User: How can a small protein grip a site where greasy patches lie among lysines and arginines, beside an exposed strand edge? The target is gamma-aminobutyric acid receptor-associated protein-like 1, and the binder is a 66-residue minibinder.

Target: MKFQYKEDHPFEYRKKEGEKIRKKYPDRVPVIVEKAPKARVPDLDKRKYLVPSDLTVGQFYFLIRKRIHLRPEDALFFFVNNTIPPTSATMGQLYEDNREEDYFLYVAYSDESVYGK

Starting binder: MDEEARKLSQRLAREVIREAIENGNEDDLDFKVLGRVIYVDENGELWYVYVLVERHSFEFFLQRIN

Here is the predicted structure of the unmutated complex.
């Protein structure tokens, strides 16, 4: 999946930041959240989040929906490694299973149930 | 009621900021830092209170627990 954060920052920079944040905040995980390509939903004004490890994916869904001002009838899907994560998982579990080598978890969101491309 | 949730969210935001300062991480507030607590309203209903904290501001959101 493509993320603008990776285009804006070289790997060495991202890894140093991710490692630093994980050491400083052991009960939280760093997450990059970006709109999927071609998705017909608003962009977020900020893409870097530090979230509690015990927050569920479903609770994070709720927050992102509120941040982009979606109506209850509007569809939203998360994608992690081209897969829709289970809403009952914690963000900590999702991070451990899917964090990249730079120590960030990357989450895309879309109004479509299939990732942009 | 919104007043009670606002006061709770302000306390949570201060706790998040204090944690960042105590760890020497004031510059790390380039992230949106999320906090979450449970609030009980006047009718006995349970809510999650979420707080997103930045360097100079915060937002909060309520979600009823069902």
């Amino acid at each position: 999946m493509k993320f603008q954060y990776k285009e804006d920052h070289p790997f060495e920079y991202r890894k140093k930041e991710g490692e630093k944040i994980r050491k400083k905040y052991p009960d939280r995980v760093p997450v990059i959240v970006e709109k999927a390509p071609k998705a017909r939903v608003p962009d977020l004004d900020k893409r870097k989040y530090l979230v509690p490890s015990d927050l569920t994916v479903g609770q994070f869904y709720f927050l992102i929906r509120k941040r982009i001002h979606l109506r209850p009838e509007d569809a939203l899907f998360f994608f992690v490694n081209n897969t829709i994560p289970p809403t009952s998982a914690t963000m900590g579990q999702l991070y451990e299973d899917n964090r990249e080598e730079d120590y960030f978890l990357y989450v895309a969101y879309s109004d479509e149930s299939v990732y942009g491309k | 009621m919104d007043e009670e949730a606002r006061k709770l969210s302000q306390r949570l935001a201060r706790e998040v900021i204090r944690e960042a300062i105590e760890n020497g991480n004031e510059d790390d507030l380039d992230f949106k830092v999320l906090g979450r607590v449970i609030y009980v309203d006047e009718n006995g209903e349970l809510w999650y209170v979420y707080v997103l904290v930045e360097r100079h501001s915060f937002e909060f959101f309520l979600q009823r627990i069902n």

Reply: It has to cover nonpolar surface while giving polar groups partners to replace the water they lose. All the structures and binding effects discussed here come from computation, not measurement. Each variant is built on and compared with the reference, the best design so far.

User: Binder Glu19 touches target Tyr25 and pairs with Arg28, while binder Arg36 contacts target Asp54, Leu55 and Gln59. Can Glu19→Asp + Arg36→Ala out-bind the starting design?

Reply: No, it is predicted to fall short. No reliable bound arrangement emerges, so there are no new contacts to interpret, and neither change can be singled out.

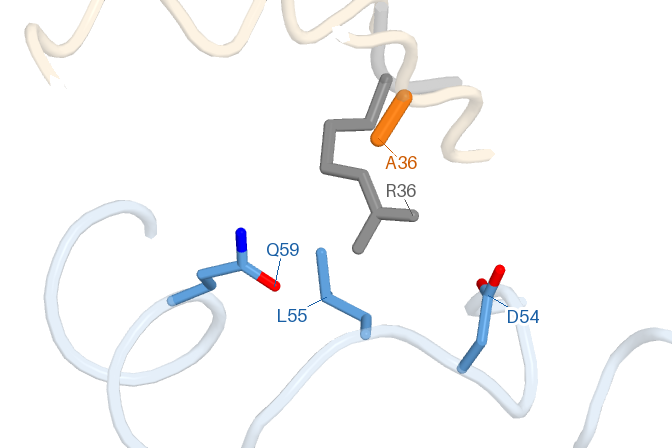
Arg36→Ala, with the old side chain in gray, the new one in orange, and target Asp54, Leu55 and Gln59 in blue. Only one of the repeated predictions is pictured each time, with dashes for its possible hydrogen bonds; the text goes by what most predictions agree on, which may be fewer bonds.

User: Binder Tyr50 rests against target Leu55, Gln59, Phe62 and Leu63. Would Tyr50→Gln hurt binding?

Reply: Yes, it's predicted to hurt, and the binder again cannot be placed with confidence. Glutamine is probably too small and polar to replace a ring on this largely nonpolar patch.

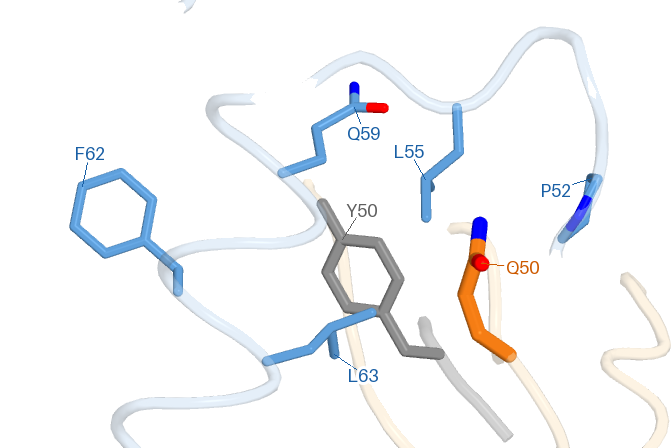
Tyr50→Gln beside target Leu55, Gln59, Phe62 and Leu63.

User: Binder Lys32 lies against target Lys46 and Tyr49, near Arg67, with backbone hydrogen bonds to Lys48 and Leu50. Does Lys32→Ile give better affinity than the reference has?

Reply: Yes, far better predicted affinity, and this becomes the reference. Isoleucine keeps the packing and backbone bonds without putting a positive charge near target Arg67, which now pairs with binder Glu54. Relief of repulsion probably helps, as may the preference of beta-branched residues for strands.

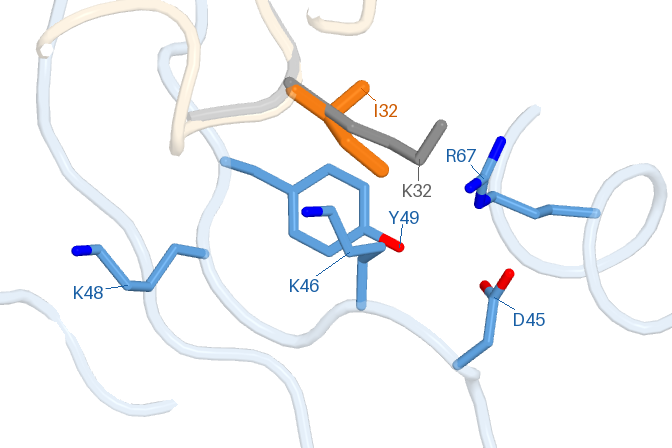
Lys32→Ile among target Lys46, Lys48, Tyr49 and Arg67.

User: Binder Phe31 reaches from a loop into a pocket formed by target Glu17, Ile21, Pro30, Lys48, Tyr49, Leu50 and Phe104. Can Phe31→Trp out-bind the reference?

Reply: No, the prediction is a tie, so phenylalanine stays. Tryptophan touches the same residues, suggesting that the pocket accepts a larger ring without rewarding it.

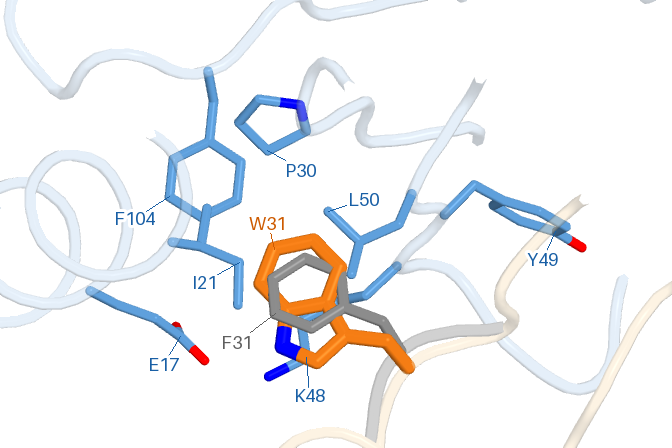
Phe31→Trp with target Ile21, Pro30, Leu50 and Phe104.

User: Binder Ile32 touches target Lys46 and Tyr49, and binder Leu34, on the same strand, touches target Val51, Phe60 and Leu63. Would Ile32→Val + Leu34→Ile weaken the grip?

Reply: No, it is actually expected to help, and both changes enter the reference. Val32 adds contact with target Arg67, while Ile34 trades target Val51 for Pro52. The backbone hydrogen bonds persist. The strand may sit more snugly, though the credit belongs to the pair.

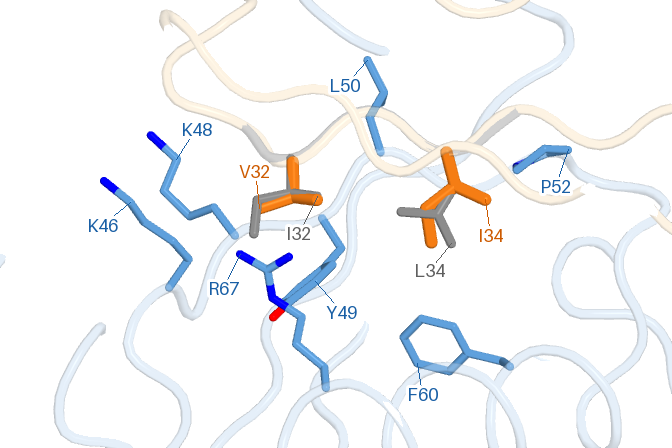
Ile32→Val + Leu34→Ile against target Lys46, Tyr49, Pro52, Phe60 and Arg67.

User: Binder Ile34 now sits against target Pro52, Phe60 and Leu63. Does Ile34→Phe improve affinity?

Reply: No, the computed affinity is poorer. The ring reaches target Tyr49, Val51 and Leu55 but leaves Pro52, and binder Arg36 loses its packing against target Asp54 and Leu55. The extra bulk may disturb the fit around this second pocket.

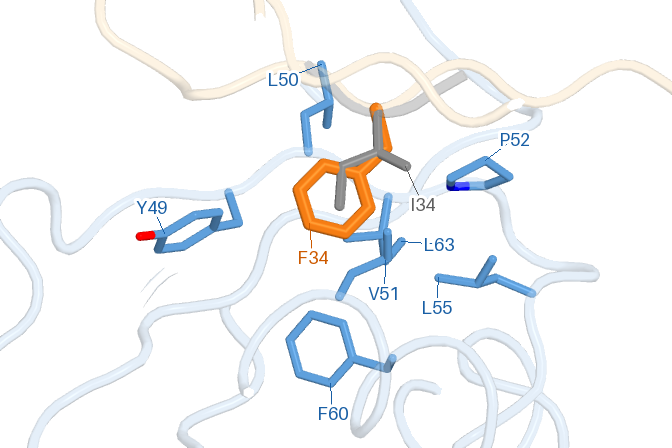
Ile34→Phe among target Val51, Pro52, Leu55, Phe60 and Leu63.

User: Binder Asn23, in the first helix, touches target Lys24, while binder Glu45 has no lasting target contact. Can Asn23→Asp + Glu45→Asn bind more tightly than the reference?

Reply: No, they are modelled as equals, and the reference stands. Asp23 forms a salt bridge with target Lys24, but the one between binder Glu19 and target Arg28 disappears, perhaps cancelling the gain. Asn45 also finds no steady partner.

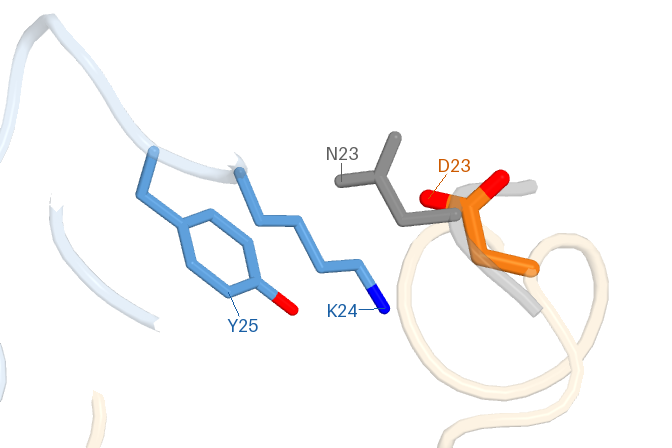
Asn23→Asp near target Lys24 and Tyr25.

User: Binder Glu54, in the second strand, touches target Lys46 and pairs with Arg67. Would Glu54→Gly hurt?

Reply: No, the predictions show no real effect, and Glu54 stays. Glycine gives up both contacts, while binder Leu52 takes over from Val32 in touching target Arg67. The salt bridge may be worth little because water competes for both charges.

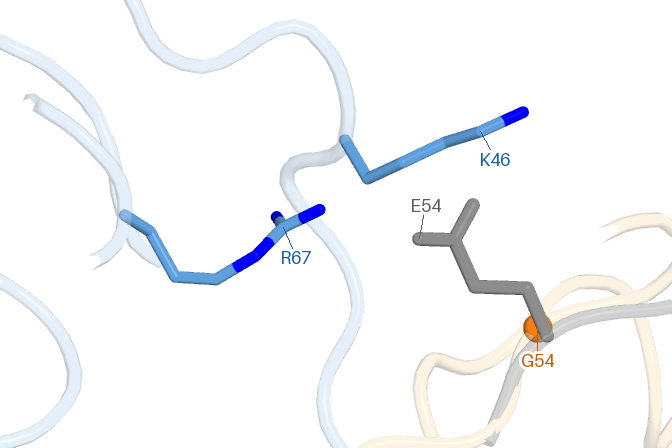
Glu54→Gly beside target Lys46 and Arg67.

User: Binder Ile34 meets target Pro52, Phe60 and Leu63, and binder Arg36 engages target Asp54, Leu55 and Gln59. Does Ile34→Leu + Arg36→Gly bring better affinity?

Reply: No, far poorer predicted affinity. Leu34 swaps target Pro52 for Val51, and Gly36 holds no steady contact. Leucine served in earlier references, so glycine loosening the strand is a plausible cause, but this variant doesn't separate the two changes.

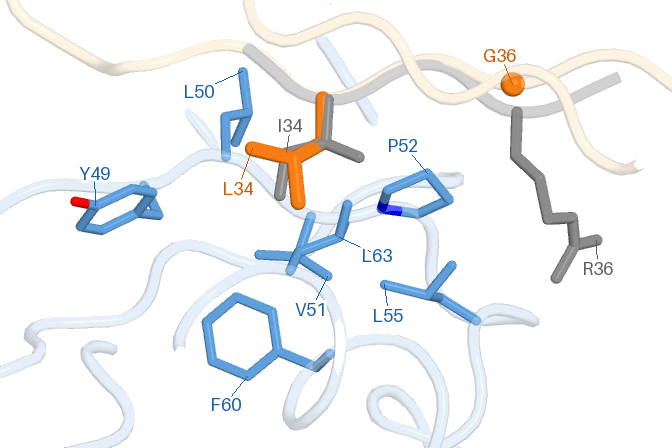
Ile34→Leu + Arg36→Gly with target Val51, Pro52, Leu55, Phe60 and Leu63.

User: Binder Arg36 has a salt bridge to target Asp54 and hydrogen bonds to that residue's backbone and to Gln59. Can Arg36→Asn alone out-bind the reference?

Reply: No, it is predicted to tie. Asn36 only grazes target Pro52 and Leu55, so arginine's polar contacts appear dispensable. Their loss alone is therefore unlikely to explain the variants containing alanine or glycine here.

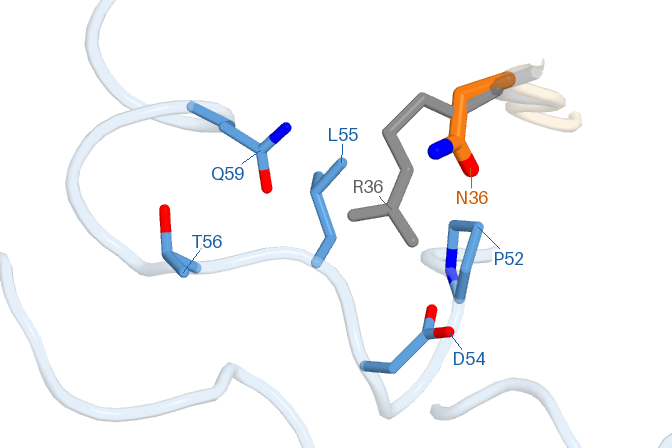
Arg36→Asn near target Pro52, Asp54, Leu55 and Gln59.

User: Binder Val33 leans on target Arg28 and Leu50, and binder Leu52 on target Leu63. Would Val33→Gln + Leu52→Asp hurt how the binder sticks?

Reply: Yes, it's predicted to hurt badly. Gln33 hydrogen-bonds to target Arg28 and Asp52 pairs with target Arg67, but binder Ile34 loses its backbone bond to Arg28 and its contact with target Phe60. The new polar links probably cannot repay the lost nonpolar packing, although either change could dominate.

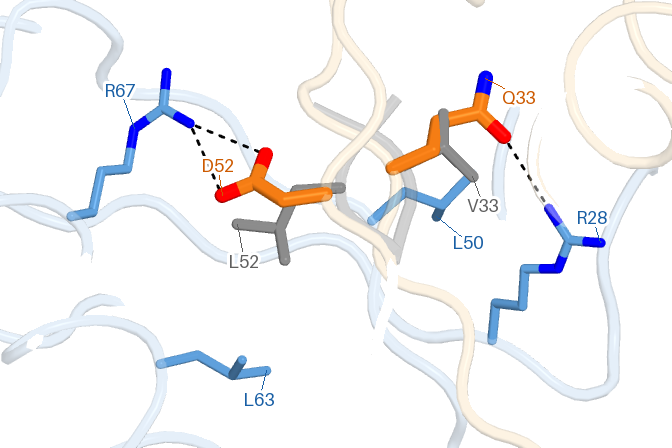
Val33→Gln + Leu52→Asp with target Arg28, Leu50, Leu63 and Arg67.

User: In the binder's first helix, Glu19 pairs with target Arg28 and Ala20 just brushes target Tyr25. Does Glu19→Tyr + Ala20→Tyr raise affinity?

Reply: No, the computed affinity is about equal. Both rings meet target Tyr25, and Tyr20 also reaches target Arg28 and Leu50. The salt bridge goes, along with packing by binder Asn23 and Val33, so gains and losses may balance.

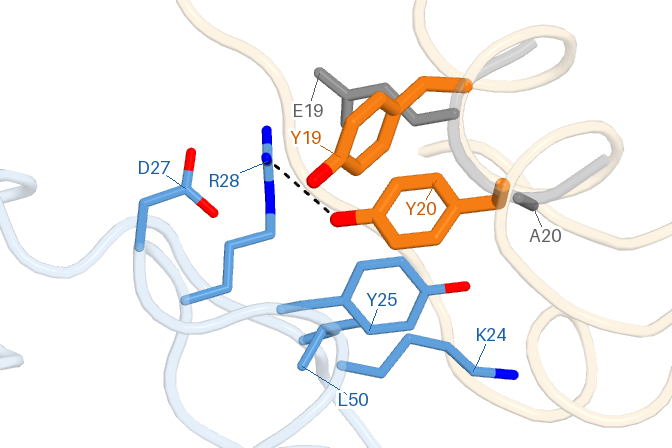
Glu19→Tyr + Ala20→Tyr beside target Tyr25, Arg28 and Leu50.

User: The reference still has Arg36 against target Asp54, Leu55 and Gln59. Can Arg36→Lys out-bind it?

Reply: No, a tie is expected. Lysine preserves the salt bridge and hydrogen bonds, with less packing. Like the asparagine variant, this suggests that the position doesn't specifically need arginine.

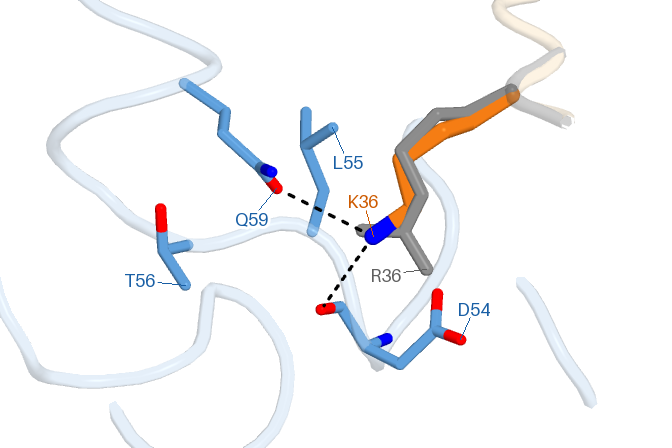
Arg36→Lys with target Asp54, Leu55 and Gln59.

User: Binder Asn23 touches target Lys24, and binder Tyr50 covers target Leu55, Gln59, Phe62 and Leu63. Would Asn23→Tyr + Tyr50→Leu harm binding?

Reply: Yes, weaker binding is predicted. Tyr23 lies against target Tyr25 instead, Leu50 misses target Leu55, and binder Asp28 loses its salt bridge to target Lys24. A need for the ring at position 50 would fit the glutamine variant too, but the helix change may contribute.

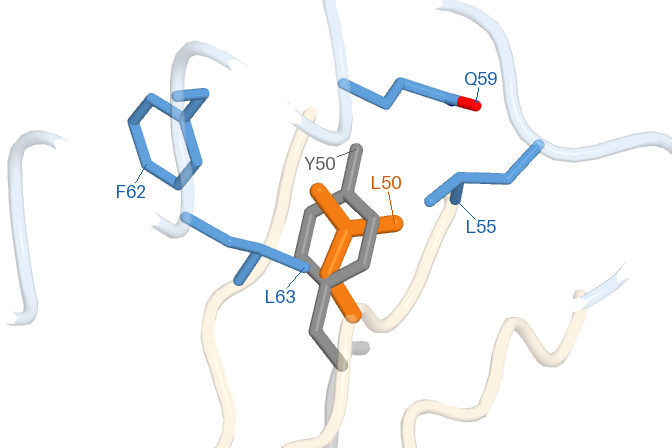
Tyr50→Leu against target Leu55, Gln59, Phe62 and Leu63.

User: Binder Phe31 occupies the pocket around target Ile21, Pro30 and Phe104, while binder Leu52 touches target Leu63. Does Phe31→Ile + Leu52→Trp give better affinity?

Reply: No, the modelled affinity is much poorer. Ile31 reaches only target Lys48 and Leu50, while Trp52 touches target Leu63 and Arg67. An underfilled pocket is the likeliest reason, though the tryptophan's effect isn't isolated.

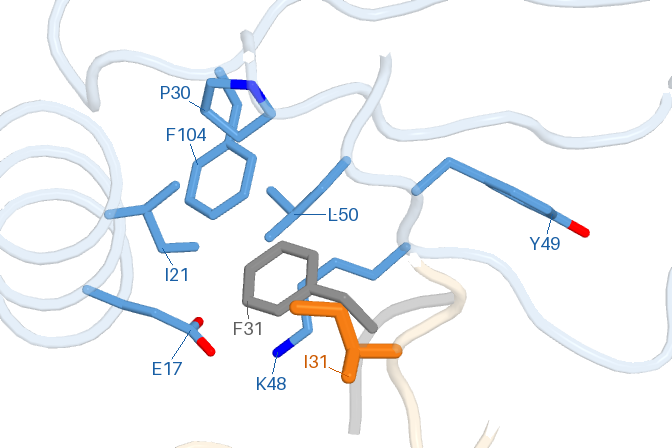
Phe31→Ile among target Ile21, Pro30, Lys48, Leu50 and Phe104.

User: On the binder's third strand, Phe61 rests on target Leu63 and Lys66, and Leu62 scarcely reaches target Phe62. Can Phe61→Tyr + Leu62→Tyr beat the reference?

Reply: No, predicted binding is level. Each tyrosine repeats its predecessor's contacts, so the added hydroxyls and bulk seem to offer the target little.

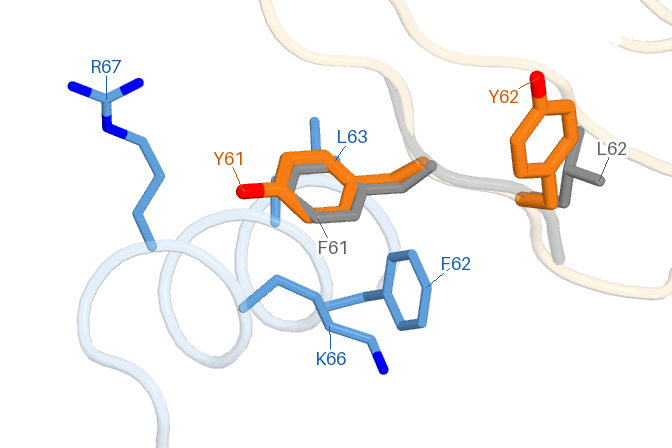
Phe61→Tyr + Leu62→Tyr near target Phe62, Leu63 and Lys66.

User: Binder Asp30, in the second helix, makes only glancing contact with target Lys48. Would Asp30→Trp hurt?

Reply: Yes, it's expected to weaken binding. Tryptophan also just skims that lysine, so the contacts don't explain the drop. Losing a negative charge near a positive surface is one possibility.

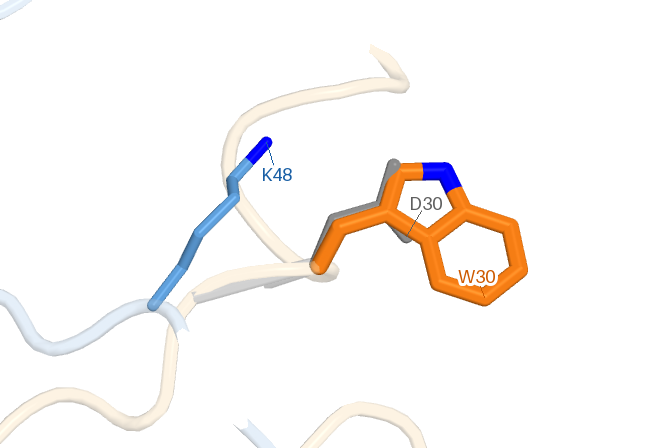
Asp30→Trp beside target Lys48.

User: Binder Gly35, in the first strand, hardly touches target Arg28. Does Gly35→Leu improve on the reference's affinity?

Reply: Yes, predicted affinity is far better, making this the reference. Leucine still only grazes that arginine, so direct contact doesn't account for the gain. Elsewhere, binder Asn25 gains contact with target Lys24 and binder Asp28 with target Ile21, while some other contacts lapse. Replacing flexible glycine may steady the strand or its packing within the binder.

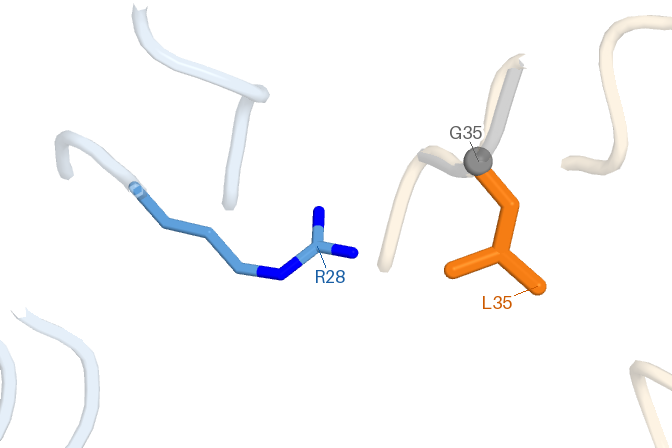
Gly35→Leu near target Arg28.

User: Binder Glu59, on the third strand, forms a salt bridge with target Arg67. Can Glu59→Gln out-bind this reference?

Reply: No, they tie in the predictions, so Glu59 stays. Glutamine hydrogen-bonds to the same arginine, suggesting that a neutral partner is enough.

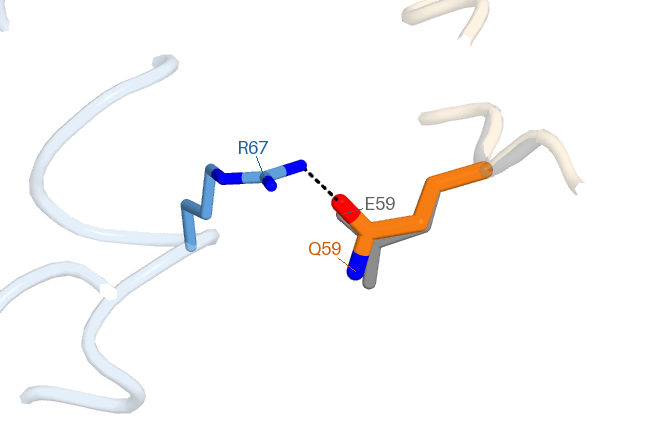
Glu59→Gln beside target Arg67.

User: Which design comes out best overall?

Reply: The one carrying Lys32→Val + Leu34→Ile + Gly35→Leu. It has a confidently modelled interface and is predicted to bind far better than the start.

Its sequence: MDEEARKLSQRLAREVIREAIENGNEDDLDFVVILRVIYVDENGELWYVYVLVERHSFEFFLQRIN

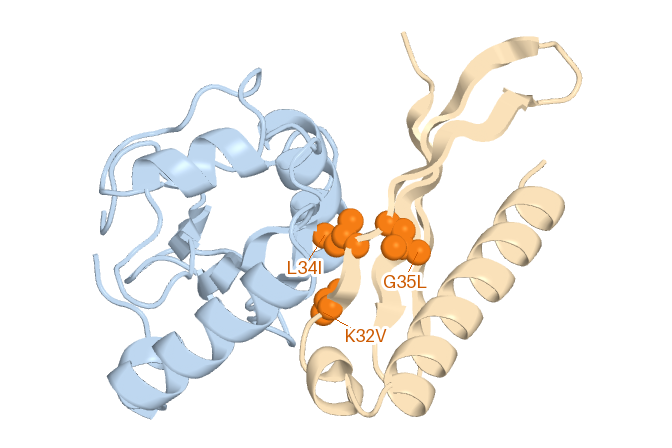
The whole final complex, with the target pale blue, the binder pale orange and the side chains that differ from the start as orange spheres.

User: What does this target want from a binder?

Reply: The predictions favor a binder strand whose backbone pairs with target Lys48 and Leu50, with a filled pocket on either side. Binder position 31 suits an aromatic ring, either phenylalanine or tryptophan, while position 34 does better with aliphatic isoleucine than with phenylalanine. Position 32 favors uncharged valine or isoleucine near target Arg67, and position 35 strongly favors leucine over glycine. On the neighbouring strand, Tyr50 is worth keeping against the target helix that bears Phe62 and Leu63.

They argue against lysine at binder position 32, glutamine at 50 and tryptophan at 30. Paired changes also warn, less specifically, against shrinking residue 31, making 33 and 52 polar, or cutting 36 down to alanine or glycine. The salt bridges from binder positions 36, 54 and 59 can each be given up at little predicted cost, so pocket fit and a well-supported strand appear to matter more than any one of those charge pairs.